# Side-chain swaps in a minibinder against an LpdD-like domain

The target is an LpdD-like chaperone-like domain-containing protein from Clostridia, and the sequence used may be just one domain of it.

Target sequence: MENFTIEAGEENHKVILSVSLTEQGISTLLTGGDRPHVGGMVLAVPRTSLTGSGISSDVWIVPVPGHKDVTAAEQVATVICRETGEVVAVTAGIHIDGATGKDLELILKNVQEGARLAAAECKKRKTK

Starting minibinder, 87 residues: MNYKLLKEVEIKLEDGDTLVQSLYLNGNRIRVDIELFDGEDPSNYQSISFVTDDAAKAIEAMLQFDGKIDEELYELAKKLKELMAQQ

The site centres on the target's strand residues Ser56 to Pro63, with Arg47 and the loop residues Leu50, Thr51 and Pro65 nearby. The starting binder lays its fourth strand alongside, pairing the backbones of its Ser49 and Val51 with target Ile61 and Val59. All structures and outcomes here come from computation, and none has been measured in an experiment.

Each mutant is compared with the parent, the best design up to that point.

## Tyr45Leu, Phe50Met, Thr52Tyr, Phe65Met

With Tyr45Leu, Phe50Met, Thr52Tyr and Phe65Met, the modelled interface deteriorates sharply. In the parent's fourth strand, Tyr45 meets target Pro65 and Gly66, Phe50 lies against target Asp58, Val59 and Trp60, and Thr52 hydrogen-bonds to that Asp58. Binder Phe65, in the first helix, makes no lasting contact. The mutant cannot be placed reliably on the target, perhaps because several strand contacts are disturbed at once.

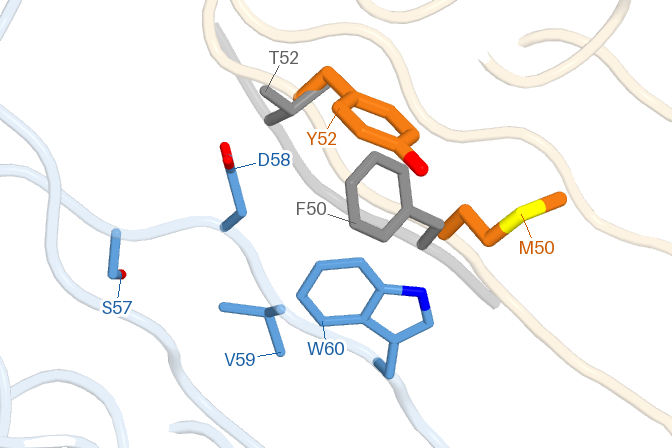
Phe50Met and Thr52Tyr beside target Asp58, Val59 and Trp60, with old side chains gray, new ones orange and target residues blue. Dashes in these pictures mark polar contacts in a single prediction; the description keeps to bonds found in a majority of the models.

## Ile48Gln, Asp53Arg, Ala61Val, Phe65Trp

The mutant carrying Ile48Gln, Asp53Arg, Ala61Val and Phe65Trp comes out behind in the prediction. Binder Ile48 packs against target Trp60 and Val62, whereas the polar glutamine only grazes the strand. The loop residue Arg53 rests on target Ser56, giving up the aspartate's salt bridge to target Arg47. In the binder's helix, Val61 loses the alanine's contact with Trp60, and Trp65 gains none. Binder Arg29 also loses its hydrogen bonds, so the cost may be spread widely.

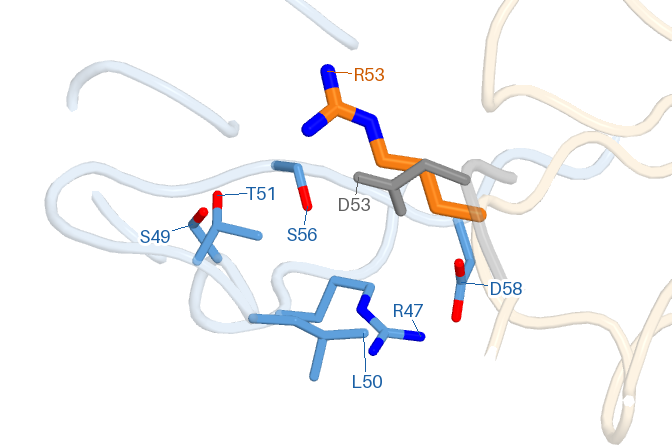
Asp53Arg among target Arg47, Leu50, Ser56 and Asp58.

## Ile48Trp, Phe65Leu

Ile48Trp with Phe65Leu leaves predicted affinity about level, and the parent stays. Despite its size, the tryptophan merely brushes target Ile61, Val62 and Pro63. Binder Leu65 stays clear of the target, and binder Ala61 leaves target Trp60. The isoleucine's packing therefore seems dispensable, at least in this combination.

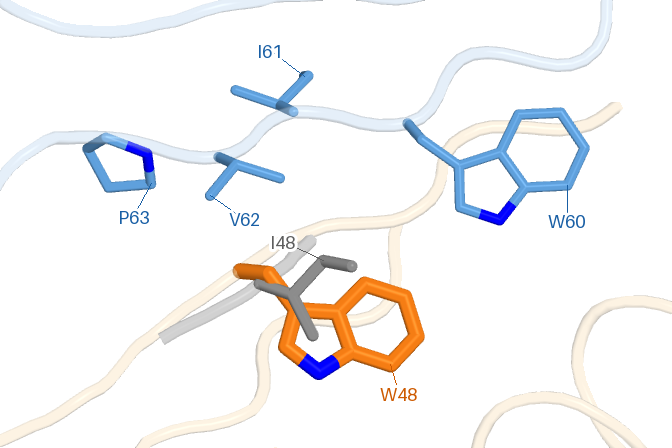
Ile48Trp near target Trp60, Ile61, Val62 and Pro63.

## Phe50His, Thr52His

Phe50His and Thr52His are predicted to weaken binding greatly, and no dependable binding mode emerges. Histidine is smaller and more polar than the phenylalanine that covers target Trp60, and bulkier than the threonine that bonds to target Asp58. Either mismatch could be responsible.

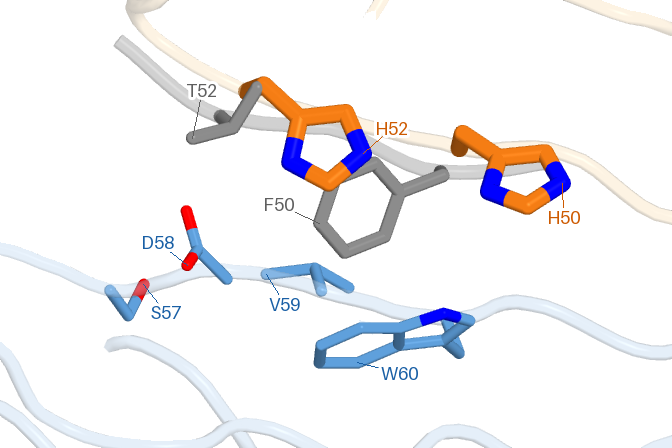
Phe50His and Thr52His opposite target Ser57 to Trp60.

## Arg29Glu, Ile34Phe

Predicted affinity falls with Arg29Glu and Ile34Phe, both in the binder's third strand. Arg29 donates hydrogen bonds to target Ser56 and the backbone of Ser57, which a glutamate side chain cannot do, and Glu29 loses touch with the target. Phe34 newly reaches target Trp60, but this apparently does not compensate. Binder Tyr45 also loses its contacts, and binder Asp54 its salt bridge to target Arg47.

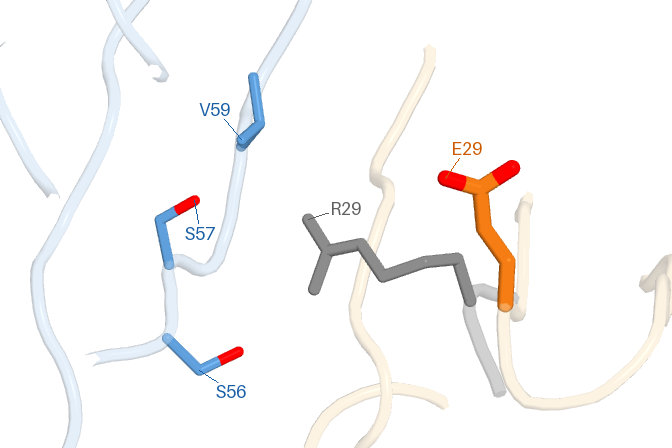
Arg29Glu near target Ser56, Ser57 and Val59.

## Tyr45Thr, Val51Ile, Lys57Arg, Met84Gln

With Tyr45Thr, Val51Ile, Lys57Arg and Met84Gln, the modelled interface improves, and this mutant becomes the parent. Ile51 keeps the backbone bond to target Val59 and, like valine, has a branched side chain suited to a strand. In the first helix, Arg57 retains the lysine's salt bridge to target Asp58 and adds packing against Asp58 and Arg47, despite sharing the latter's charge.

Binder Thr45 gives up the tyrosine's hydrogen bond and only skims target Pro65, while Gln84 in the second helix comes just within reach of target Leu50. Binder Asp53 moves away from both target Arg47 and Asp58, and binder Phe50 from target Val59. The arginine's broader contact is a plausible source of the gain, but no swap is isolated.

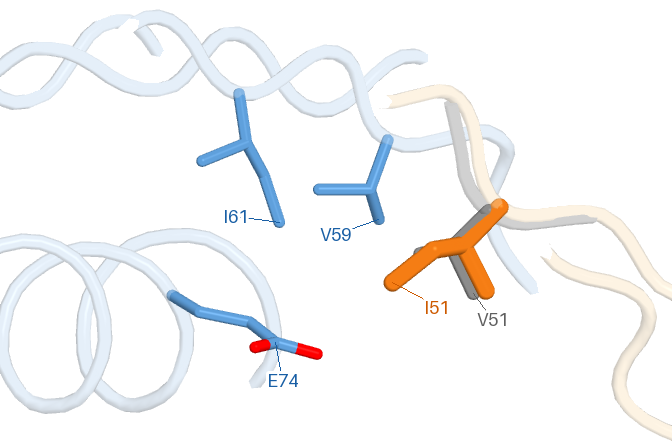
Val51Ile beside target Val59, Ile61 and Glu74.

## Arg29His, Ala61Lys

The Arg29His, Ala61Lys mutant underperforms in silico. Histidine is probably too short to replace the arginine's bonds to target Ser56 and Ser57, and it makes no stable contact. Binder Lys61 reaches target Trp60, which the alanine in this parent does not, and binder Asp53 trades target Leu50 for a salt bridge with Arg47. As with Phe34, a new contact on Trp60 does not rescue a design lacking Arg29.

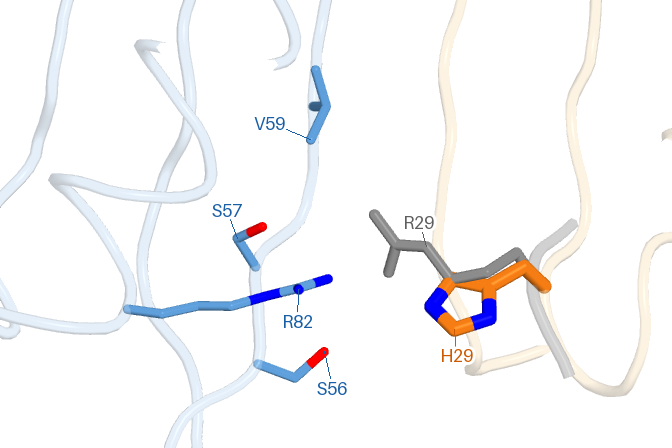
Arg29His with target Ser56, Ser57, Val59 and Arg82.

## Ile51Tyr, Arg57Glu

Ile51Tyr plus Arg57Glu comes out far behind in the prediction. Binder Glu57 puts a negative charge beside target Asp58, where the arginine forms a salt bridge, so repulsion probably contributes. Tyr51 keeps the backbone pairing and leans on target Ile61, while binder Ser49 stops packing there and Arg29 loses its bond to target Ser56. New contacts from binder Thr52, Asp54 and Gln64 do not make up the difference.

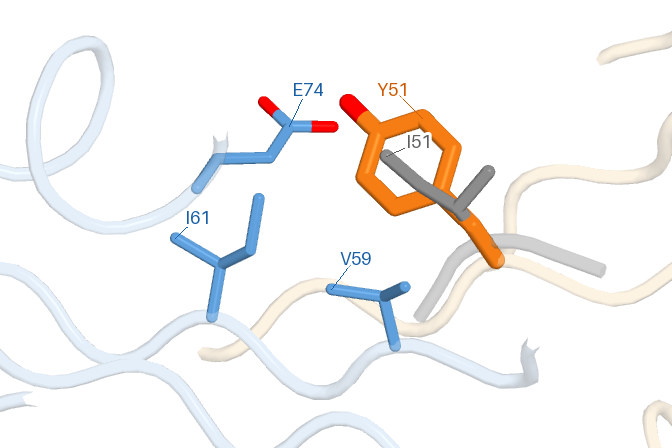
Ile51Tyr next to target Val59, Ile61 and Glu74.

## Ser47His, Ile51Tyr

Predicted affinity falls steeply with Ser47His and Ile51Tyr. Binder position 47, in the fourth strand, has only glancing contact with target Ile61 to Pro63 as either residue. Tyr51 again takes over the packing on target Ile61 from binder Ser49, and Arg29 again loses target Ser56. Because this pattern recurs with binder Arg57 intact, the bulky tyrosine is the likely culprit.

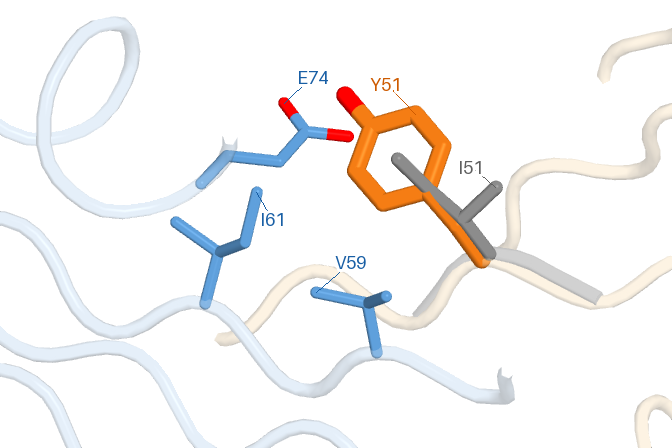
Ile51Tyr with target Val59, Ile61 and Glu74 around it.

## Arg29His, Phe50Arg, Arg57Ala, Gln84Leu

Combining Arg29His, Phe50Arg, Arg57Ala and Gln84Leu is predicted to weaken binding severely. The swaps remove the arginine that bonds to target Ser56 and Ser57, the ring on target Trp60 and the charge that pairs with target Asp58. Binder Gln84 has little contact to lose. The model finds no convincing placement, so the damage cannot be apportioned.

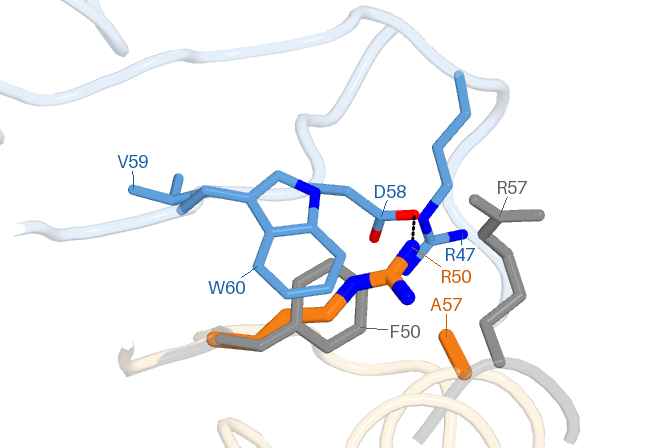
Phe50Arg and Arg57Ala near target Arg47, Asp58 and Trp60.

## Ser49Asn, Phe50Trp, Gln64Glu, Phe65Tyr

The mutant with Ser49Asn, Phe50Trp, Gln64Glu and Phe65Tyr underperforms badly in silico, and its position on the target is uncertain. Binder Gln64 and Phe65 have no regular target contact in the parent, so suspicion falls on the strand. Asparagine is a poor strand former to pair with target Ile61, and tryptophan may not fit the phenylalanine's place against target Asp58 and Trp60.

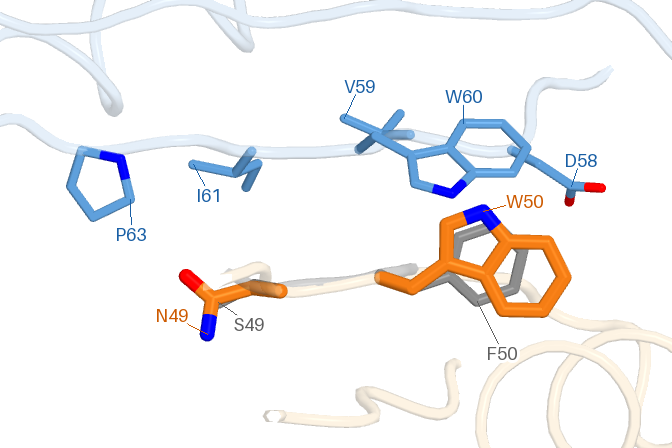
Ser49Asn and Phe50Trp across from target Asp58 to Ile61.

## Arg29His, Ser49Ile, Asp54Trp, Phe65Tyr

Under Arg29His, Ser49Ile, Asp54Trp and Phe65Tyr, the modelled interface deteriorates markedly. Binder Ile49 preserves the serine's backbone bond and packing with target Ile61, and Tyr65 stays off the target. In the loop, Trp54 covers target Arg47 and Leu50, where the aspartate only grazes Leu50. However, His29 exchanges the arginine's hydrogen bonds for a faint contact with target Arg82, binder Ile48 leaves target Val62, and binder Asp53 returns close to the like charge of target Asp58. These changes may contribute, though they do not clearly explain so large a drop.

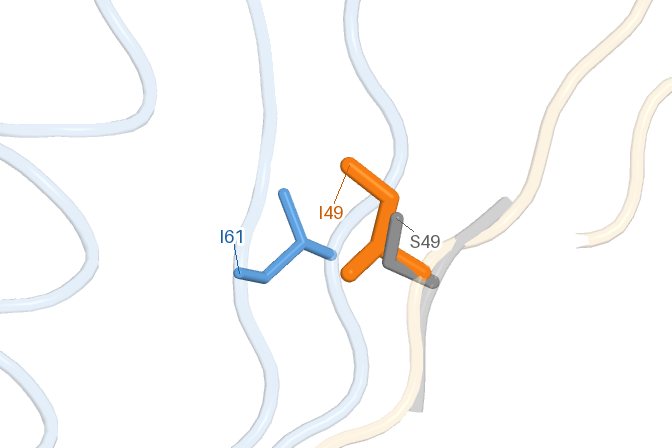
Ser49Ile beside target Ile61.

## Ile34Glu, Asp70Pro

Ile34Glu with Asp70Pro comes out ahead in the prediction, and both swaps pass into the parent. Neither position holds a contact with the target before or after, so the contacts do not explain the gain. Proline might stiffen the binder loop at position 70, but that is conjecture.

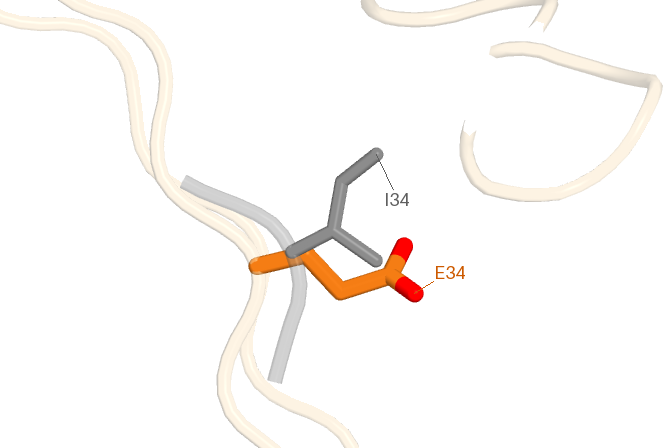
Ile34Glu, with no target residue close enough to be drawn.

## Arg29Glu, Thr45Tyr

Arg29Glu and Thr45Tyr are together predicted to weaken binding. Tyr45 recovers its original packing on target Pro65 and its bond to the Gly66 backbone. Glu29 forms a salt bridge with target Arg82 but abandons Ser56 and Ser57. The arginine's hydrogen bonds appear to be worth more than these gains.

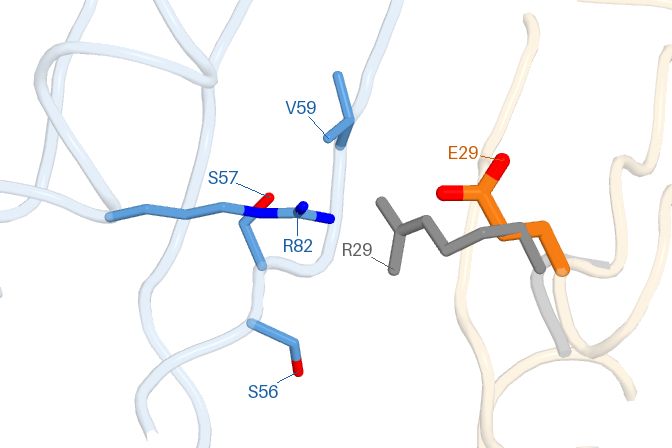
Arg29Glu near target Ser56, Ser57 and Arg82.

## Ser49Asp, Asp53Glu

With Ser49Asp and Asp53Glu, predicted affinity falls. Binder Asp49 keeps both backbone pairing and packing with target Ile61, although a charge may sit poorly against that hydrophobic side chain. The longer Glu53 leaves target Ser56, the aspartate's hydrogen-bond partner in this parent, to bond with the target's own Ser49 and its Leu50 backbone. Binder Arg57 also stops packing on target Asp58. Either swap could carry the cost.

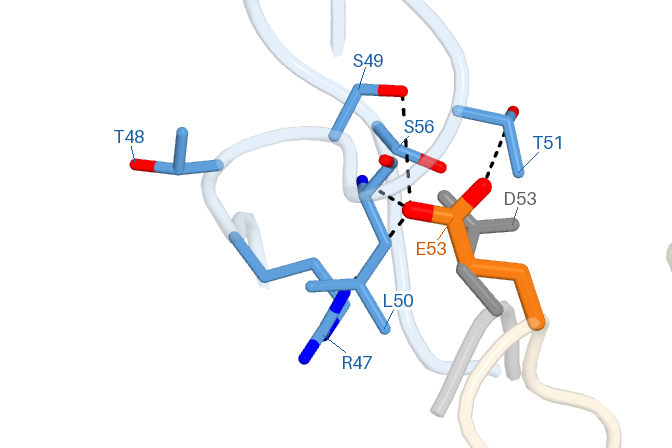
Asp53Glu with target Ser49, Leu50 and Ser56.

## Phe65Ile, Ala77Leu

The Phe65Ile, Ala77Leu mutant outperforms the parent in silico and replaces it. From the first helix, Ile65 packs against target Trp60, a hydrophobic contact that the phenylalanine does not hold. Leu77 in the second helix stays off the target, though it could affect the binder's own packing. Binder Arg57 keeps its salt bridge to target Asp58 but no longer packs on it. The Trp60 contact is an appealing explanation, although the two swaps are not tested apart.

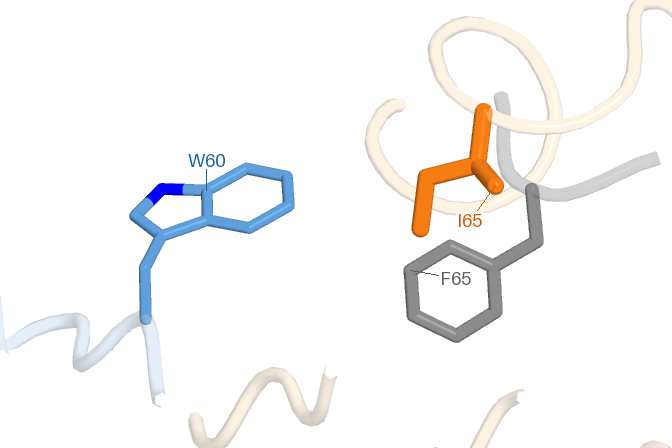
Phe65Ile beside target Trp60.

## Ser49Gln, Phe50Ile

Ser49Gln with Phe50Ile makes the modelled interface deteriorate drastically, leaving no trustworthy arrangement of the complex. The parent's Ser49 pairs with target Ile61, and its Phe50 rests on target Asp58 and Trp60. Isoleucine is hydrophobic but lacks a flat ring, which suggests that the exact shape matters here, though the glutamine may share the blame.

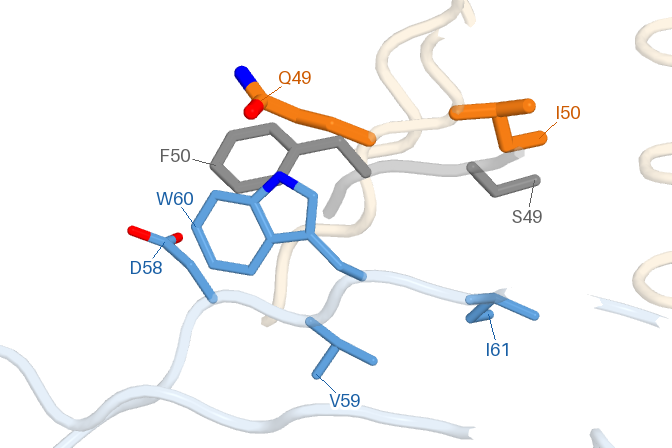
Ser49Gln and Phe50Ile facing target Asp58 to Ile61.

## The final design and what the target wants

The best design is the Phe65Ile, Ala77Leu mutant, which also inherits Ile34Glu, Tyr45Thr, Val51Ile, Lys57Arg, Asp70Pro and Met84Gln. It comes out far ahead of the start in the prediction, and its interface is modelled with confidence.

Final sequence: MNYKLLKEVEIKLEDGDTLVQSLYLNGNRIRVDEELFDGEDPSNTQSISFITDDAARAIEAMLQIDGKIPEELYELLKKLKELQAQQ

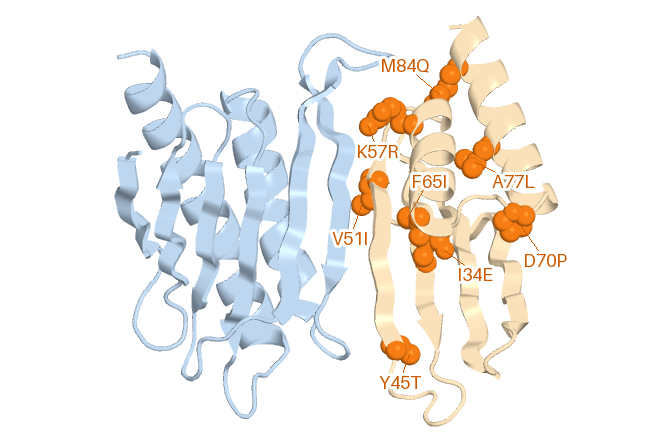
The final complex, with the target pale blue, the binder pale orange and side chains that differ from the start as orange spheres.

The predictions favor a binder strand paired with target Val59 and Ile61, with a small serine at binder position 49 and a branched aliphatic residue at 51, where tyrosine is best avoided. They favor phenylalanine at 50: every mutant replacing it loses a reliable placement, although each carries other swaps too. In the final model, binder Ile48, Ala61 and Ile65 complete the hydrophobic cover of target Trp60, with position 48 appearing more tolerant than 50.

At the polar end of the site, the predictions favor binder Arg29 for bonding to target Ser56 and Ser57, and mutants with histidine or glutamate there all fall behind. Target Asp58 is best served by a hydrogen bond from binder Thr52 and a positive residue at 57, where an acid should be avoided. The short Asp53 adds a bond to target Ser56. Extra contacts elsewhere do not offset the loss of these anchors in any of the modelled mutants.